The starting design was a 126-residue nanobody that sat against the bacterial protein TdcF, engaging it with all three CDR loops.

Target sequence: MVFISGQLPINPATGEMPEGVSAQTEQSLKNLEAILNEAGCTFDNVVKSTCYLADMSYFGEMNAVYGKYFKGDYPARAAFAVKELPKKALVEIEMIAAK

Starting design: EVQLVESGGGLVQAGDSLRLSCTASGRTFSSYLMAWFRQAPGKEREFVSVILWRSGIADYADSVRGRFSISADSAKNTVYLQMNSLKPEDTAVYYCAVPRPIVVVESLGPEHVDHWGQGTQVTVSS

The two are predicted to dock like this:
């Protein structure tokens, strides 16, 4: 079982955070993809994800990007709004994978 | 810098329960993983439990599964270890720990810990 702490939408090479929910979701998922691959996993190994949003009004944009990373079968997912995310991010995604 | 303060240790009898607390301060927001380790006399620190403390998703070493429960109160930056049905072999110094942000639970060891607390003694008499 691989536990992955929530991934902020910060480019790990530059330290920069893109603007907007869609771009931030893409960055968080790219960060997660790199971590999964280093652990010998892909998104197919993900059994649980938790999506933290700065506001539930962002769910539609987040979900549209999120859906591109899964081929038909989605893991168990929770999504909810929080008061504030670190660095004033709009989205943060946590995952659990099984090998 | 992250600082971890454990409390709740003590002397109890076999079969008793005990609840440990770990309060974190400083730069704790870079990782949402918290763990408990323990060190029995003459042994190396061994993994006990880990939690993604914001979501509450947790896992345990086989030796404590079903007896110990890890939980978190994110509003207080505090993680708890509820230890039920204590046995003499649970006697150890218990350490709160912040592991690196990505862990393979089955191989989580002391070398994967970025920050340690000072430890709290738990002694279980027969």

Numbering is sequential along each chain, with no antibody scheme applied. All structures and binding outcomes described here were computed, and none was measured.

CDR3 ran alongside the first residues of the target, with binder Pro101, Val103 and Val105 hydrogen-bonding backbone to backbone with target Ser5, Phe3 and Met1, respectively. Binder Ile102 rested on target Ile4 and Ile35, while binder Leu33, Val50, Leu52, Ile57, Asp59 and Val105 gathered around target Phe3. CDR2 also met an acidic patch, where binder Arg54 formed a salt bridge with target Glu92 and binder Ser55 hydrogen-bonded to target Glu94.

## Y32T in CDR1

With the Y32T variant, binding was expected to increase relative to the starting design. Binder Tyr32 had made a backbone hydrogen bond to target Ser5. Threonine kept it and added bonds to target Glu94 and the Gly6 backbone, probably because its hydroxyl sits close to the main chain, within reach of these groups. Elsewhere, binder Ile102 gained contact with target Val2 and Ala39, and binder Asp59 eased off target Phe3. This variant became the running best.

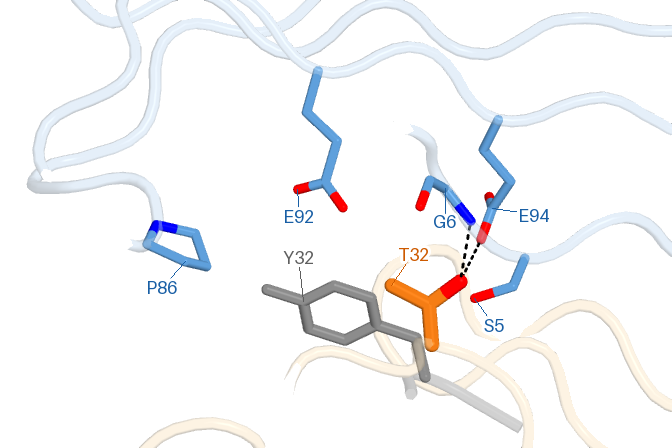
Y32T is shown with the old side chain in gray, the new one in orange, and target residues including Ser5, Gly6 and Glu94 in blue. The close-ups each come from a single predicted structure, whose polar contacts are dashed; the discussion ignores those that don't recur across predictions.

## I57F in CDR2

The I57F variant kept its predicted affinity. Binder Ile57 had lain against target Phe3, Lys48 and Ile96, whereas phenylalanine retained only Lys48 and Ile96. The larger ring seemed to be accommodated without offering any advantage, and it was not carried forward.

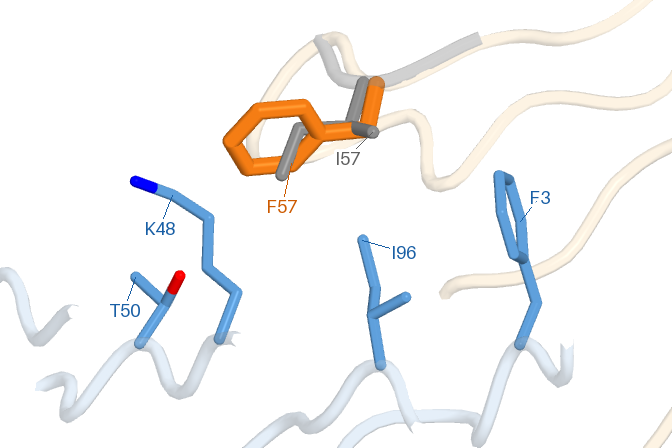
I57F is shown with target Phe3, Lys48, Thr50 and Ile96.

## A58S in CDR2

The A58S variant did essentially nothing to modelled binding. Alanine and serine alike only grazed target Phe3, and the added hydroxyl found no partner on the target. The running best was unchanged.

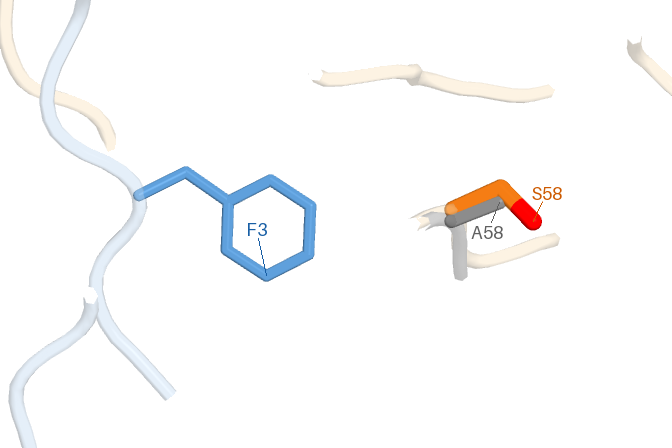
A58S is shown with target Phe3.

## D59E in CDR2

With D59E in place, computed binding was about the same as for the running best. Binder Asp59 had scarcely reached target Phe3, while the longer glutamate lay against it, and binder Glu106 gained packing with target Met1. These contacts brought no evident benefit, so aspartate stayed.

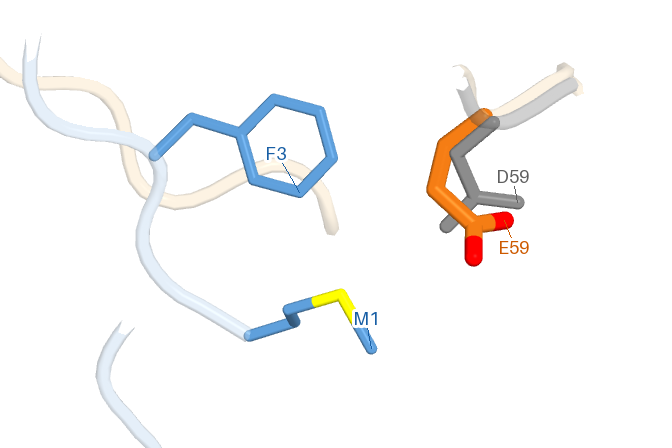
D59E is shown with target Met1 and Phe3.

## E106Y in CDR3

Once E106Y was introduced, the nanobody was predicted to become a weaker binder. Its Glu106 had hydrogen-bonded to the backbone of target Met1, a residue that tyrosine only brushed. A flexible carboxylate probably suited this backbone better than a bulky ring did. Binder Thr32 gained a hydrogen bond to target Ser5, apparently too little to compensate, and the mutation was dropped.

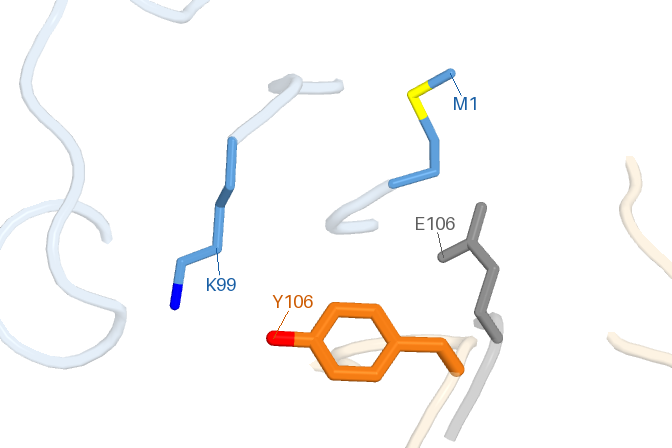
E106Y is shown with target Met1 and Lys99.

## R54H in CDR2

With the R54H variant, binding was expected to fall sharply relative to the running best. Binder Arg54 had rested on target Tyr52 while pairing its charge with target Glu92. No reliable pose emerged for the variant, so its contacts were unknown. Histidine is shorter and mostly uncharged at neutral pH, which plausibly made it a poor substitute. Arginine stayed.

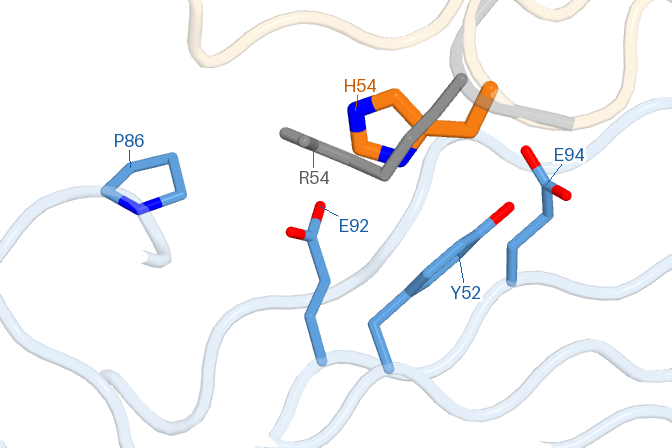
R54H is shown with target Tyr52, Pro86, Glu92 and Glu94.

## V103P in CDR3

The V103P variant lost much of its predicted affinity. Binder Val103 had hydrogen-bonded to target Phe3 through the main chains, and the variant could not be placed on the target with confidence. Proline lacks an amide hydrogen and restricts the backbone, so it probably disrupted the strand-like pairing of CDR3. The mutation was discarded.

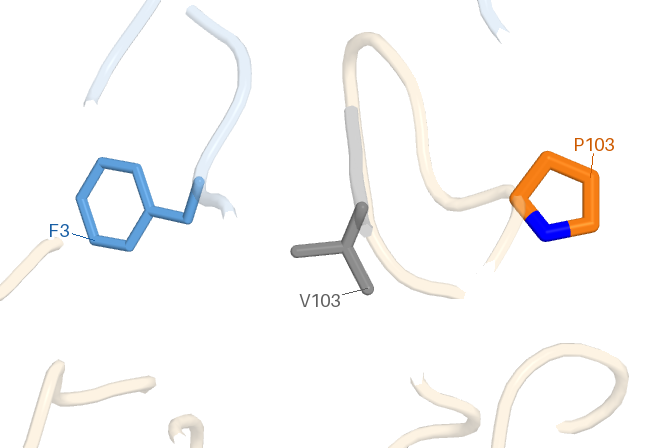
V103P is laid onto the earlier design's pose, with target Phe3 drawn.

## R54V in CDR2

The R54V variant reduced modelled binding relative to the running best. Valine preserved arginine's contact with target Tyr52 but could not form the salt bridge to target Glu92, which suggested that packing alone was insufficient here. Binder Ser31 picked up a hydrogen bond to target Ser5 without making up the difference, and arginine was retained.

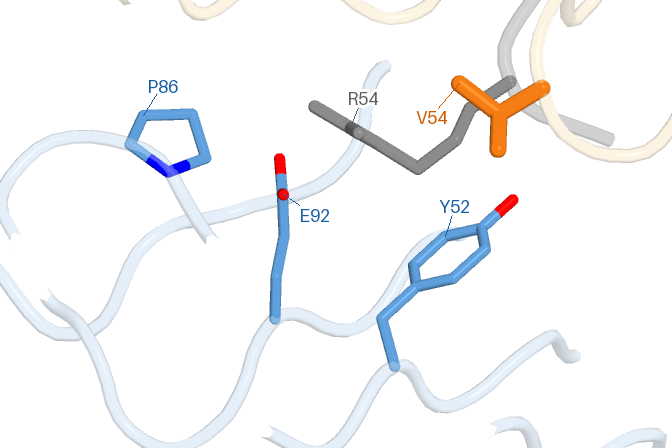
R54V is shown with target Tyr52, Pro86 and Glu92.

## S31R in CDR1

With S31R in place, computed binding was far weaker than for the running best. Neither serine nor arginine had more than a glancing contact with target Ser5, but the neighbouring binder Thr32 lost its hydrogen bond to target Glu94. The large, charged side chain may have disturbed how CDR1 sat. It was not kept.

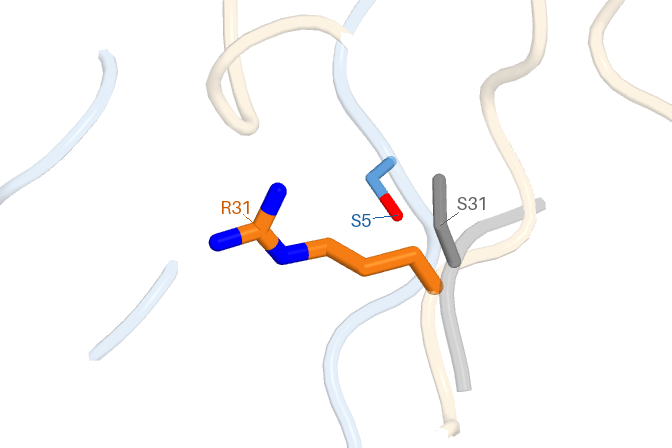
S31R is shown with target Ser5.

## R54P in CDR2

Once R54P was introduced, the nanobody became a much weaker binder in the prediction. Proline still touched target Tyr52, but the salt bridge to target Glu92 was gone. CDR1 also changed partners: binder Thr32 lost its bonds to target Ser5, Gly6 and Glu94, binder Phe29 settled on target Tyr52 and Val82, and binder Ser30 bonded to target Glu92. This wider rearrangement may explain why proline cost more than valine. The running best still carried only Y32T.

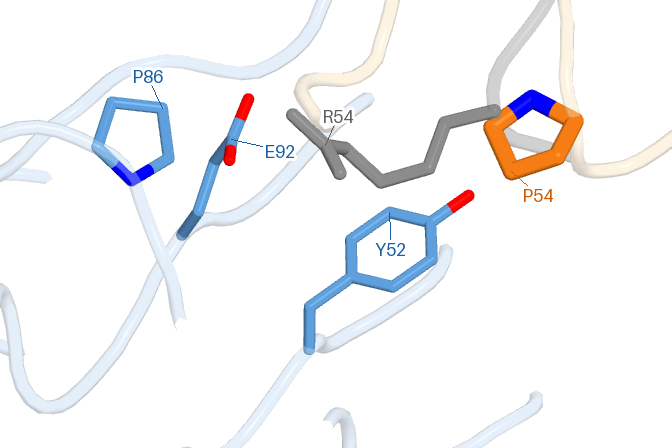
R54P is shown with target Tyr52, Pro86 and Glu92.

## P101R in CDR3

With the P101R variant, binding was expected to decrease relative to the running best. Arginine kept proline's backbone hydrogen bond with target Ser5 and added packing against that residue, so the contacts did not explain the loss. Proline's rigidity may have helped hold CDR3 in shape. It was retained.

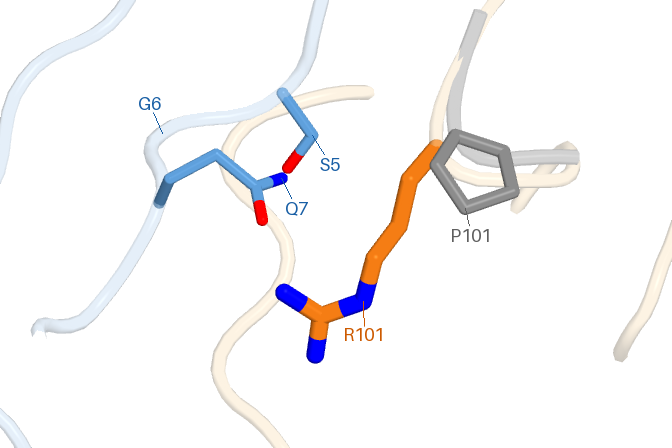
P101R is shown with target Ser5, Gly6 and Gln7.

## L52N in CDR2

The L52N variant suffered a large loss of predicted affinity. Binder Leu52 had nestled among target Phe3, Glu94 and Ile96, while the variant's placement was too uncertain to assign contacts. A polar amide was probably ill suited to the largely hydrophobic surface that leucine had covered. Leucine stayed.

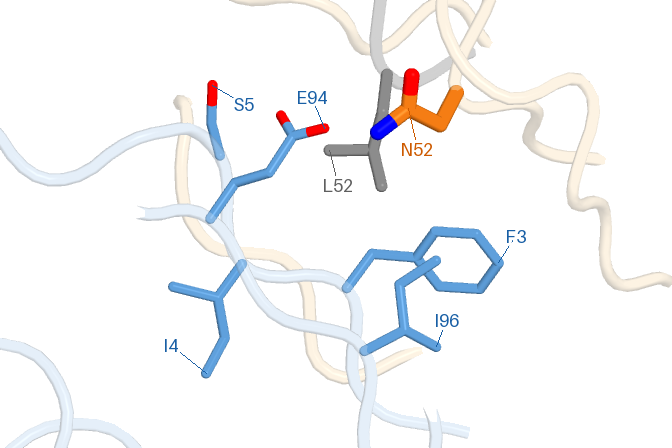
L52N is shown with target residues including Phe3, Glu94 and Ile96.

## I57T in CDR2

The I57T variant had essentially no effect on modelled binding. Threonine kept isoleucine's contacts with target Phe3 and Ile96 but let go of target Lys48, and binder Ser31 gained a hydrogen bond to target Ser5. Together with I57F, this suggested a position tolerant of different sizes. The running best stayed as it was.

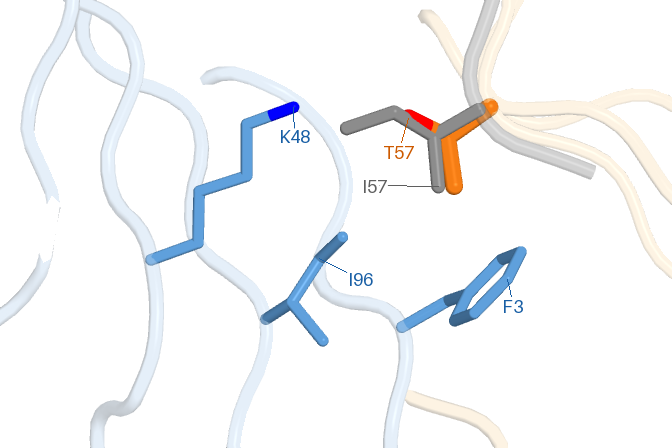
I57T is shown with target Phe3, Lys48 and Ile96.

## A58L in CDR2

With A58L in place, computed binding was stronger than for the running best. Leucine, like alanine, hardly met target Phe3. Binder Ser31 gained a hydrogen bond to target Ser5, but that bond had also appeared with R54V and I57T, neither of which helped, so the contacts left the gain unexplained. A58L joined Y32T in the running best.

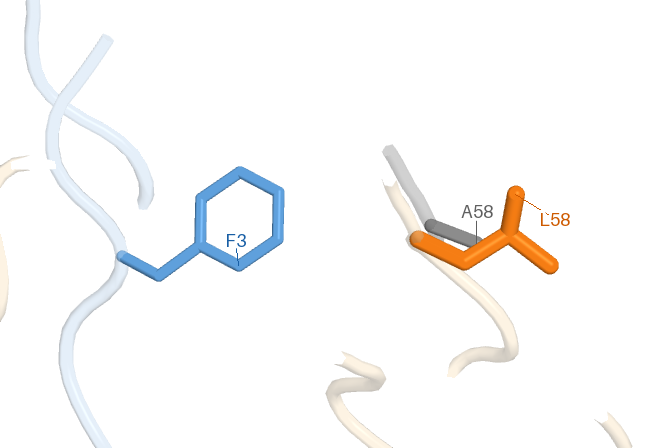
A58L is shown with target Phe3.

## I102F in CDR3

Once I102F was introduced, the nanobody was predicted to become a tighter binder. Its Ile102 had contacted target Val2 and Ile4 on a strand and target Ile35 and Ala39 on a helix. Phenylalanine kept all of these and also reached target Glu38. The broader ring probably covered this mostly hydrophobic patch more fully. I102F was carried forward with Y32T and A58L.

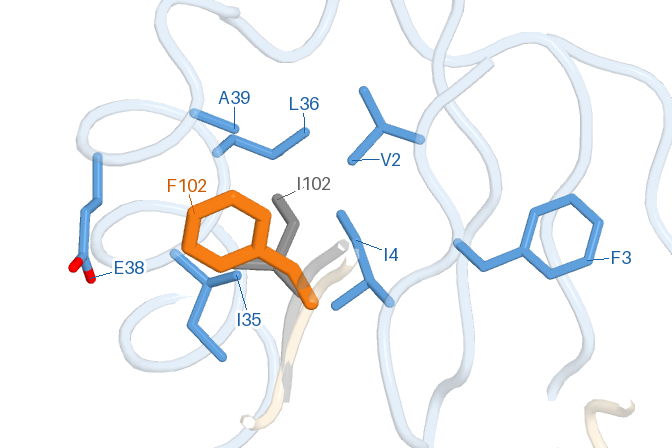
I102F is shown with target residues including Val2, Ile4, Ile35, Glu38 and Ala39.

## L52N on the updated running best

With L52N added to this newer running best, binding was expected to drop steeply. Asparagine hydrogen-bonded to target Glu94 but gave up leucine's packing against target Phe3, Glu94 and Ile96. Binder Thr32 lost its bond to target Glu94, binder Ser55 its backbone bond to target Tyr52, and binder Ile57 its contact with target Lys48, although binder Val103 gained packing on target Phe3. A polar contact apparently could not replace the hydrophobic one, and leucine was again retained.

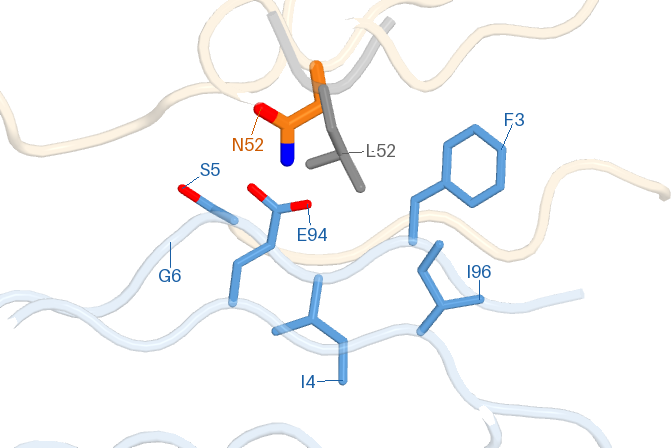
L52N is shown with target residues including Phe3, Ser5, Glu94 and Ile96.

## S31D in CDR1

The S31D variant lost predicted affinity. In this comparison both serine and aspartate only skimmed target Ser5, so the contacts offered no explanation. Since arginine had also hurt, the position may have preferred a small, neutral residue to either charge. Serine stayed.

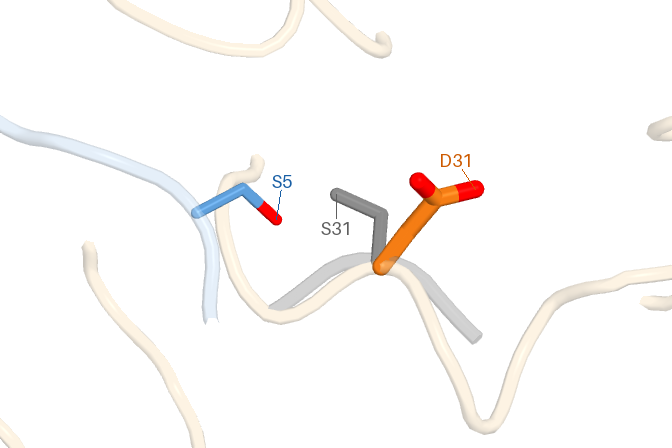
S31D is shown with target Ser5.

## The overall best design

The best design combined Y32T, A58L and I102F. It was predicted to bind far better than the starting design, with a confidently modelled interface.

Final design: EVQLVESGGGLVQAGDSLRLSCTASGRTFSSTLMAWFRQAPGKEREFVSVILWRSGILDYADSVRGRFSISADSAKNTVYLQMNSLKPEDTAVYYCAVPRPFVVVESLGPEHVDHWGQGTQVTVSS

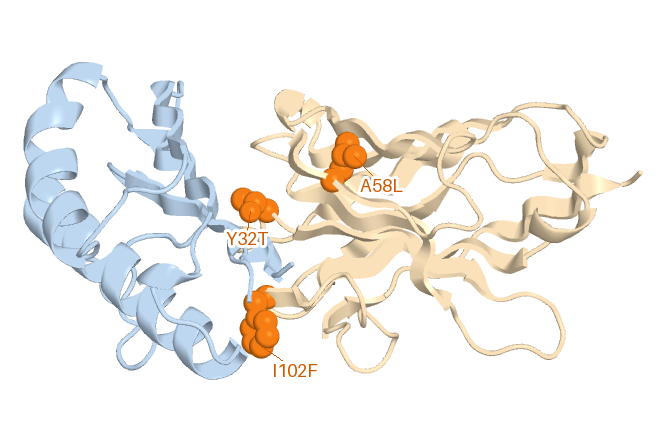
The whole final complex is shown with the target in pale blue, the binder in pale orange, and the side chains that differ from the start as orange spheres.

The predictions favored a binder that paired its CDR3 backbone with target Met1, Phe3 and Ser5 and surrounded target Phe3 with hydrophobic side chains, here Leu33, Val50, Leu52, Ile57 and Val105. At binder position 102 they preferred an aromatic ring spanning the target's strand and helix. Around this core they favored well-placed polar groups: binder Thr32 and Ser55 facing target Glu94, binder Arg54 reaching target Glu92, and binder Glu106 holding the backbone of target Met1. Leucine was preferred at binder position 58 for unclear reasons, while positions 57 and 59 tolerated the mutations tried.

On the binder, the predictions argued against replacing Leu52 with a polar amide, giving up the long, positive side chain at 54, putting proline at 54 or 103, placing either charge at 31, or exchanging Pro101 for arginine or Glu106 for tyrosine.